Designing a minibinder for a Heliobacterium Spo0A homolog

The target is the stage 0 sporulation protein A homolog from Heliobacterium.

Target sequence: MGTSSDKKSENGKTIIQTDNSSVTVLLVEDNLMNQKLMKILLNKLGYKVDCVNNGLESLTAVTEHQYSLILMDIQMPIMDGLEATRNIRKNEHQYVKNTPIIAVSANRMDEYRDRCFAAGMNDYISKPIEIDELKTKLNYFLSKNCA

Starting binder: GEEERARAFYALSDDEKLAVLERLANSDDPRAQAALRYIGENLTEGMIQLLFYAYARYPREEGRVIERELP

This is the structural model for those sequences.
């Protein structure tokens, strides 16, 4: 299943390949319609997507699969995105502990953004989702992981 | 059938599209799930962007579906 980062060219001819099929994004979102819209978008961008409905389920998911990036909604029942992130950052495995997490939230207040970063999130995007912004942030984190 | 229903979907306003998508997403009916897949495969990024905007205009109450705008 997952593809190791190597084998980019063979005979001096540059082959630019985007193998998004080896990239799986974890989407943590409690609203089914938002899940479906985001999954449709991410699939069109070439990513595999696993969806879970709350922060608690995200903790189980990261023990069962290695994700390249997590899109974490903040306001969710059972376990919110801040608590979920704190728990992910305490994981004993370095690849789980260091997984990029982009917060997704309707709240734009500076104090709330500071709380997201203090919990260990790597970036923040406001609702309504701007697709070009999301693509830029995904590319930033996923290309750094590949490089 | 599903194709005719999807064509009628694309003629709807963004608010109407959002209401239909939410109803389809919440249904256990296999026909609703098939319609949702067909619609999703034919949505453009621009249409998805407009749906994100429309969704932001309709506040939700703790997981409840907003139904007063549906026929």
């Amino acid at each position: 299943m997952g593809t190791s980062s190597d084998k980019k060219s063979e005979n001096g001819k540059t082959i630019i390949q985007t193998d998004n099929s080896s990239v799986t994004v974890l989407l943590v979102e409690d609203n089914l319609m938002n899940q479906k819209l985001m999954k449709i978008l991410l699939n069109k961008l070439g990513y595999k997507v696993d969806c879970v409905n709350n922060g608690l389920e995200s903790l189980t998911a990261v023990t069962e699969h290695q994700y390249s990036l997590i899109l974490m909604d903040i306001q969710m029942p059972i376990m919110d995105g801040l608590e979920a992130t704190r728990n992910i950052r305490k994981n004993e495995h370095q690849y789980v502990k260091n997984t990029p997490i982009i917060a997704v939230s309707a709240n734009r207040m500076d104090e709330y953004r500071d709380r997201c970063f203090a919990a260990g999130m790597n970036d923040y995007i406001s609702k309504p989702i701007e697709i070009d912004e999301l693509k830029t942030k995904l590319n930033y984190f996923l290309s750094k992981n590949c490089a | 059938g599903e194709e005719e229903r999807a064509r009628a979907f694309y003629a709807l306003s963004d608010d109407e599209k959002l209401a239909v998508l939410e109803r389809l997403a919440n249904s256990d009916d296999p026909r609703a799930q098939a319609a949702l897949r067909y619609i999703g495969e034919n949505l453009t990024e621009g249409m998805i962007q407009l749906l994100f905007y429309a969704y932001a205009r309709y506040p939700r109450e703790e997981g409840r579906v907003i139904e007063r705008e549906l026929p």

All structures and outcomes here are computed, not measured, and real binding may differ.

The first trial is Q49Y, in the binder's fourth helix. Q49 hydrogen bonds to the backbone of the target's I129 and I131 and rests against I131. Predicted binding is far weaker. The model cannot place the variant reliably, probably because a bulky tyrosine cannot reproduce the amide's bonds to the backbone.

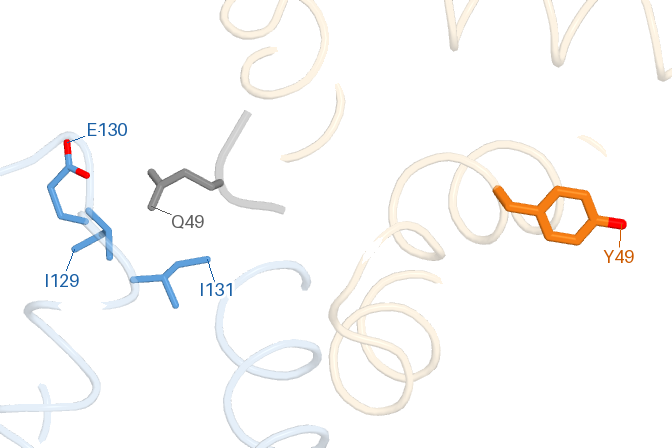
Q49Y laid onto the earlier pose near target I129, E130 and I131, with the old side chain gray, the new one orange and target residues blue. The close-ups each come from a single predicted structure, whose polar contacts are dashed; some don't hold up in repeat predictions, and the text doesn't count them.

Trial 2 combines E45L and E67Q. E45, in helix 4, forms a salt bridge with target K135, while E67, in helix 5, has no consistent contact. Predicted affinity is essentially unchanged, and the starting design stays. The leucine lies against the target's K44 and L45, and the binder's F52 loses touch with target I131. Either the salt bridge matters little or the new packing offsets its loss.

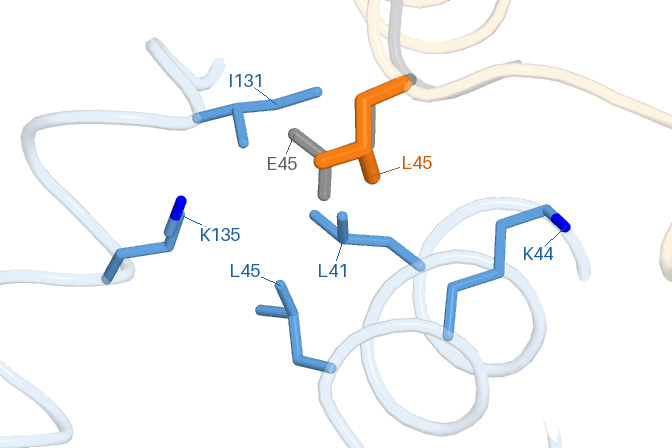
E45L with target K44, L45, I131 and K135.

Trial 3 is Y53K. This helix 4 tyrosine leans on the target's P128 and E130 and hydrogen bonds to E130. The substitution is predicted to impair binding. Lysine keeps only the P128 contact and forms no salt bridge, so it seems to give up the ring's fit for nothing.

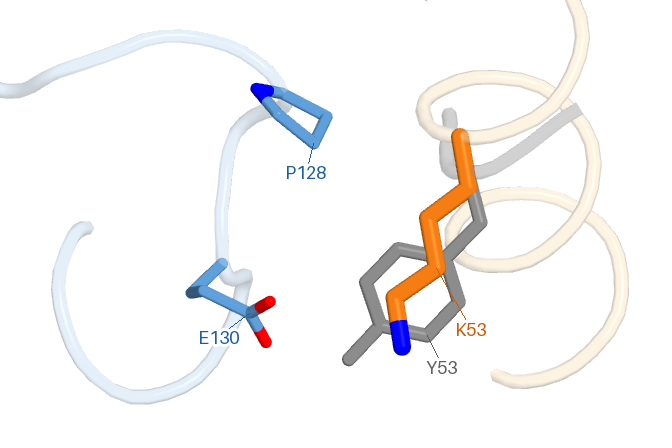
Y53K with target P128 and E130.

Trial 4 pairs N26D in helix 2 with L36I in helix 3. N26 grazes target L32, and L36 sits against target K36. The result is a large predicted loss, with no dependable placement. A new charge or a beta-branched residue could disturb these helices, but the two effects cannot be separated.

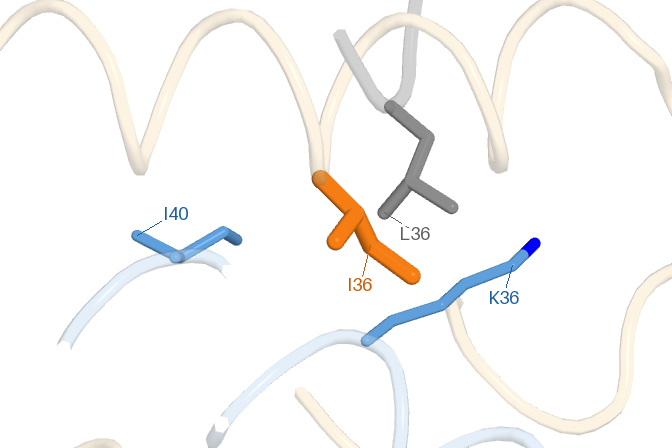
L36I with target K36 and I40.

Trial 5, Q49I, replaces the glutamine that bonds to the backbone of target I129 and I131. By the model, this variant is much less likely to bind. Its position is again uncertain. Isoleucine is smaller than tyrosine, so the shared problem is probably the missing amide more than bulk.

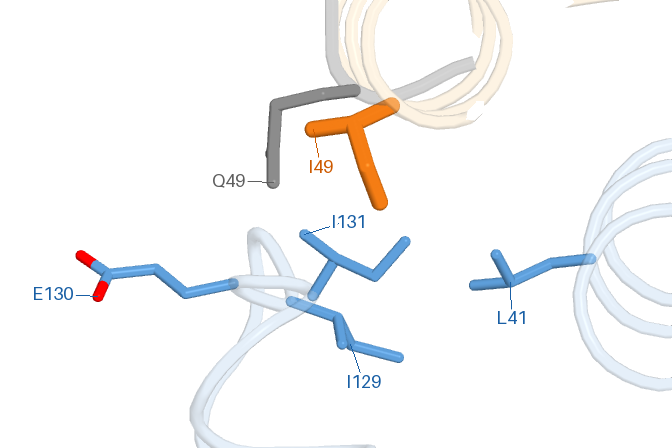
Q49I with target I129, E130 and I131.

In trial 6, L36F changes the leucine beside target K36. Predicted binding holds steady, and the substitution is not kept. The ring reaches the target's M33 and I40 as well as K36, but the wider contact brings no evident benefit.

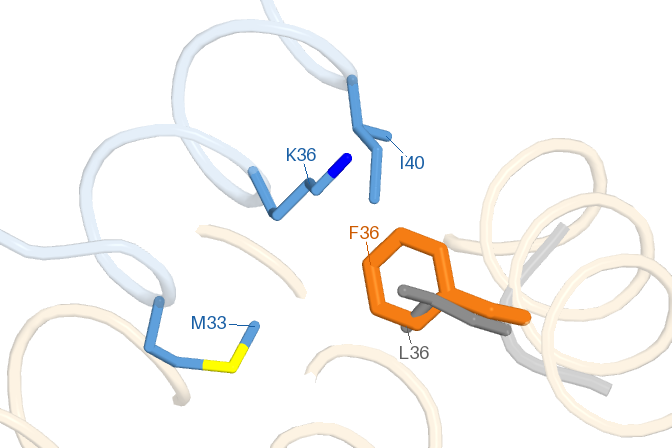
L36F with target M33, K36 and I40.

Trial 7 makes L21V and Y53R. L21, in helix 2, touches target M33, and Y53 meets target P128 and E130. Predicted affinity is lower. Valine still touches M33, while arginine keeps P128 and forms a salt bridge with E130, which the binder's Q49 now also contacts. Either substitution could be responsible.

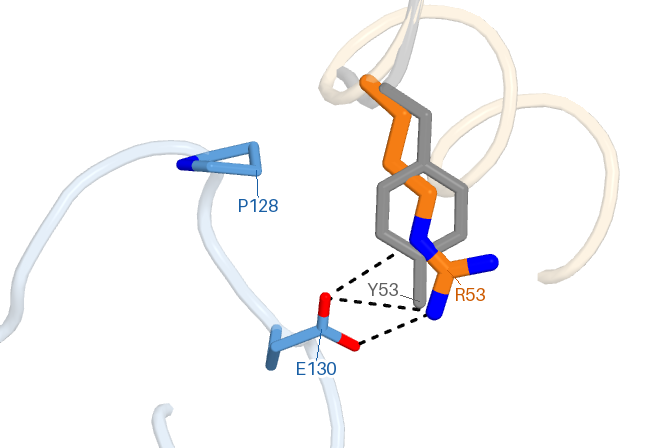
Y53R with target P128 and E130.

Trial 8 combines Y53R, at that same P128 and E130 site, with K17R, at a helix 2 position with no regular target contact. Predicted binding is weaker. R17 stays clear, and the salt bridge and extra Q49 contact reappear. Y53R is the common factor in this loss and the last, suggesting that here a charge pair does not fully replace the ring.

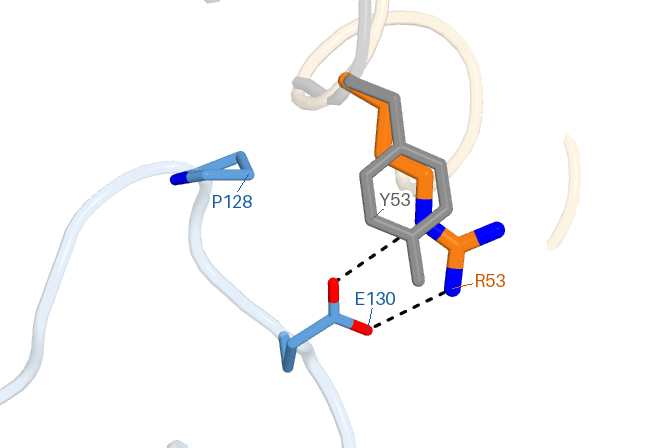
Y53R, made alongside K17R, with target P128 and E130.

Trial 9 is G40Y, at a helix 3 glycine that only brushes the target's I40 and K44. This gives a predicted loss. The binder moves, with Y40 meeting target M33 and Y55 meeting target L37, while its L21 and E22 leave M33 and its L36 leaves target K36. The ring may be too large for the original arrangement.

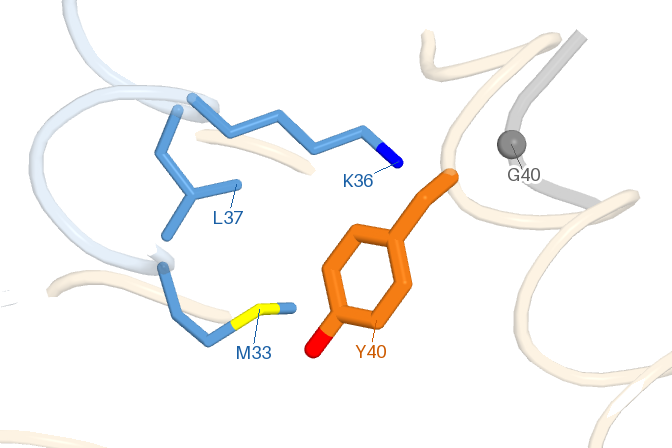
G40Y with target M33, K36 and L37, the old binder laid onto the new pose.

Trial 10 joins K17R with E69M in helix 5. Neither original residue makes a lasting target contact. Predicted binding is far stronger, and this becomes the best design so far. The new side chains make no steady contact either, but the binder settles differently. Its I66 now meets target M33, its I48 reaches target I40, and its E45 comes near the like-charged target D132. The contacts from binder L21, E22 and L36 disappear. The effect is presumably indirect, perhaps through how helix 5 sits, and neither substitution can take the credit alone.

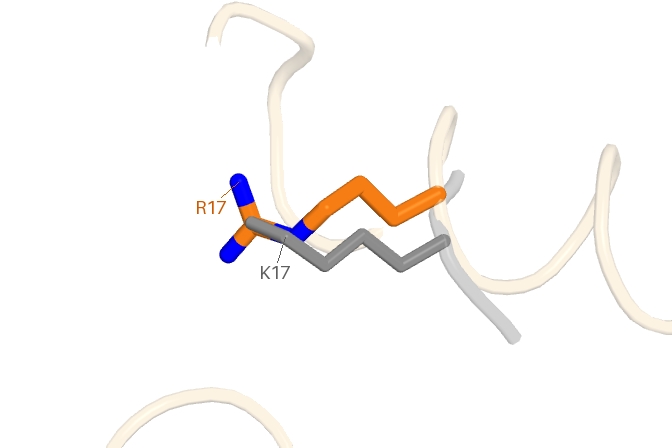
K17R, with the old binder laid onto the new pose and no target residue close enough to draw.

With both carried forward, trial 11 makes Y53R alone, replacing the ring that still meets target P128 and E130. Predicted affinity is about the same, so tyrosine stays. Arginine again touches P128 and pairs with E130, while binder I48 loses target I40. Any cost of this exchange apparently depends on the rest of the design.

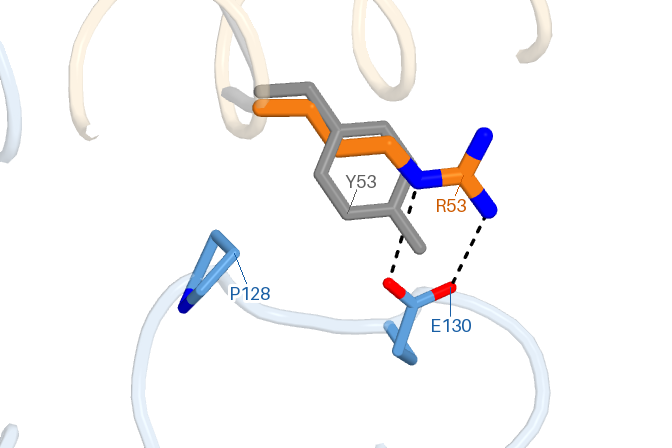
Y53R in the K17R and E69M background, with target P128 and E130.

Trial 12 is E67Q, at a glutamate that now lies against target M33. The model sees no real change in binding, and it is not adopted. Glutamine keeps the contact, which probably depends on shape more than charge.

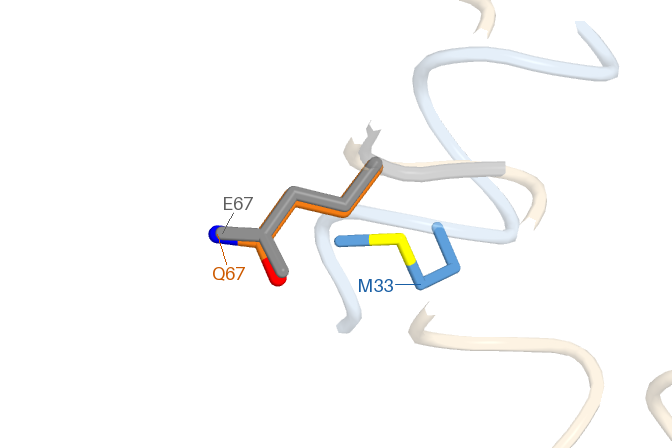
E67Q with target M33, the old binder laid onto the new pose.

Trial 13 brings together E45N and F52Y. E45 touches target I131, pairs with K135 and lies near D132, while F52, in helix 4, nestles among target L37, M38 and I129. The pair is predicted to impair binding severely. N45 only skims target K44 and I131. Y52 keeps the ring's contacts and adds target P128, and binder I48 gains target K44, but the binder loses hydrogen bonds from Y55 to target N31 and from P71 to target K36. A hydroxyl in a hydrophobic patch is a plausible cause, though the asparagine may contribute.

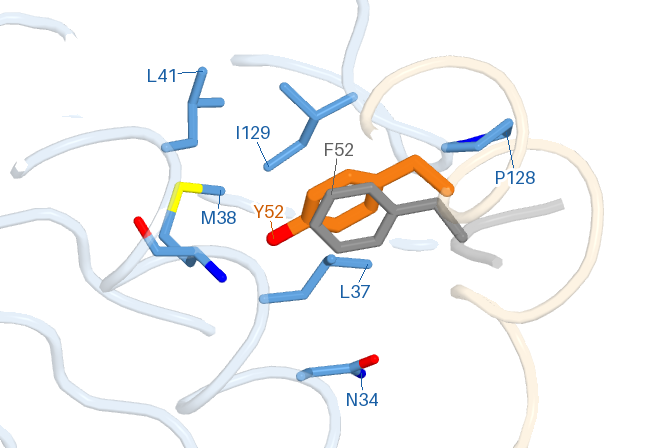
F52Y with target L37, M38, P128 and I129.

Trial 14 makes E45L alone, removing the glutamate near target I131, D132 and K135. Predicted binding is neither stronger nor weaker, and E45 is retained. Leucine rests on target K44, while binder F52 gains target L41 and binder L70 gains target L37. Losing the salt bridge may be balanced by this packing and by relief of the repulsion from D132.

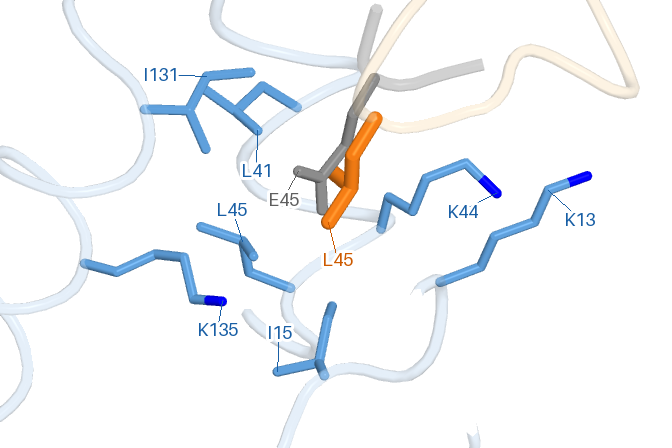
E45L with target K44, I131 and K135.

Trial 15 makes Q49H and F52N, changing both the amide bonded to the target's backbone and the ring among target L37, M38 and I129. Predicted affinity is much lower. No reliable complex emerges. Histidine probably cannot match the glutamine's geometry, and asparagine is small and polar for that patch, but their shares are unknown.

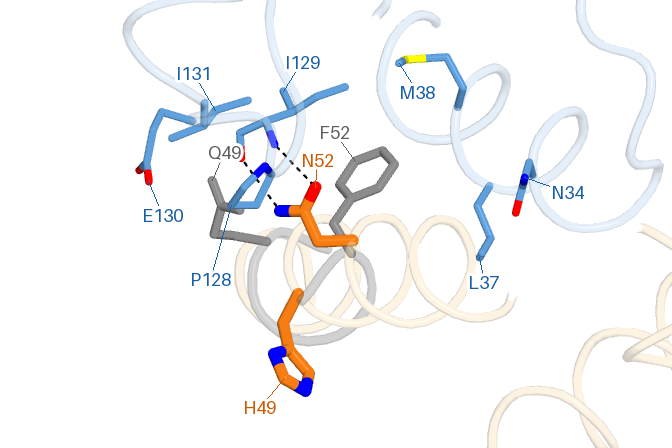
Q49H and F52N with target L37, M38, I129 and I131.

Trial 16 is A6L, at a helix 1 alanine with no persistent target contact. There is a predicted gain, making this the best design so far. Leucine makes no steady contact either, so the interface offers no explanation. It may improve packing within the binder.

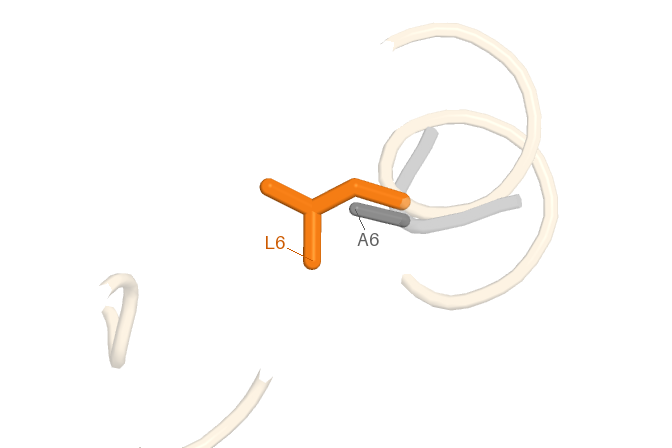
A6L, with no target residue close enough to draw.

On that design, trial 17 makes E45Q, neutralizing the glutamate beside target I131, D132 and K135. Predicted affinity stays level, and the substitution is left behind. Glutamine still touches I131 and hydrogen bonds to both D132 and K135, and binder F52 regains I131. Hydrogen bonds seem to serve as well as a charge that attracts one neighbor and repels the other.

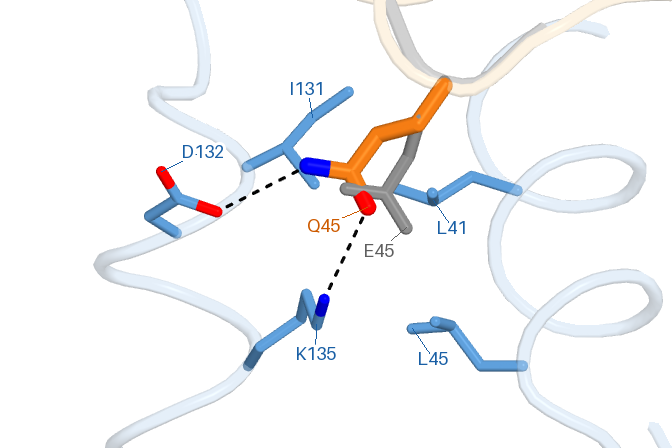
E45Q with target I131, D132 and K135.

Trial 18 combines F52N and Y53S. F52 covers target L37, M38 and I129, and Y53 covers target P128 and E130. The variant is far less likely to bind, by the model. It has no trustworthy placement, presumably because two small polar residues cannot supply the surface of two rings.

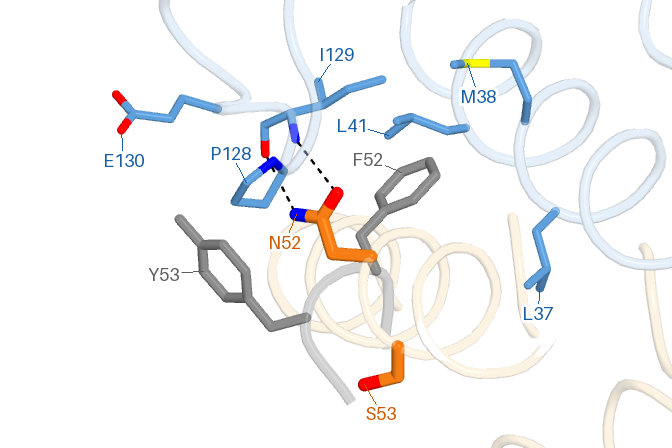
F52N and Y53S with target L37, M38, P128, I129 and E130.

Trial 19 makes Q49I in the current design, where the glutamine still bonds to the backbone of target I129 and I131. Predicted binding is much weaker. Isoleucine only glances off I129. Binder F52 picks up target N34, but I48 loses target I131 and Y53 loses target E130. The glutamine's hydrogen bonds appear to hold its neighbors in place too.

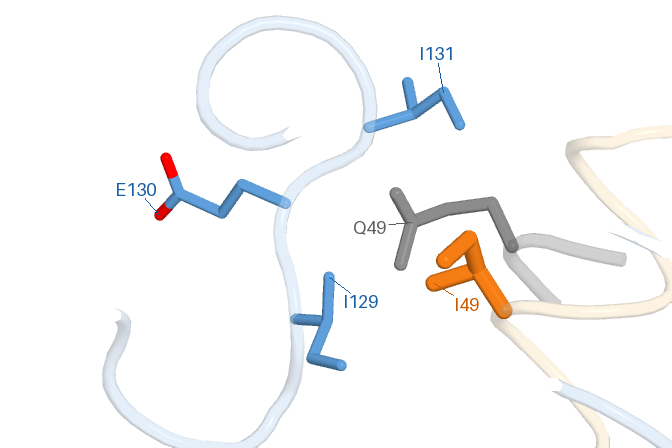
Q49I in the design carrying A6L, with target I129, E130 and I131.

The best design overall comes from trial 16 and carries A6L, K17R and E69M. Its predicted binding is far stronger than the starting design's, and its interface is modelled with confidence.

Final binder: GEEERLRAFYALSDDERLAVLERLANSDDPRAQAALRYIGENLTEGMIQLLFYAYARYPREEGRVIERMLP

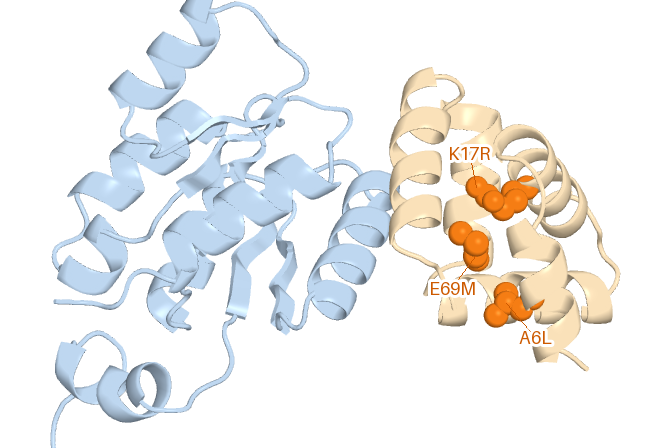
The final complex, with the target pale blue, the binder pale orange and the side chains that differ from the start as orange spheres.

The predictions favor a binder built around helix 4. The clearest requirement is glutamine at 49, bonding to the backbone of target I129 and I131, since every variant lacking it suffers a large predicted loss. Binder I48, L51 and F52 provide hydrophobic cover for target L37, M38, I40, L41, I129 and I131. Phenylalanine is the safest choice at 52, although its more polar replacements appear only alongside other substitutions. Tyrosine at 53 suits target P128 and E130, with arginine at best its equal and lysine poorer. Binder Y55 bonds to target N31, while I66, E67 and L70 line the target's M33, K36 and L37.

Position 45 accepts glutamate, glutamine or leucine, and position 67 needs no charge. The model disfavors losing the amide at 49, replacing the rings at 52 and 53 with small polar residues and, in the starting arrangement, putting tyrosine at 40. Its gains come from positions without steady target contact, so it favors preserving the helix 4 face and keeping L6, R17 and M69 in the surrounding scaffold.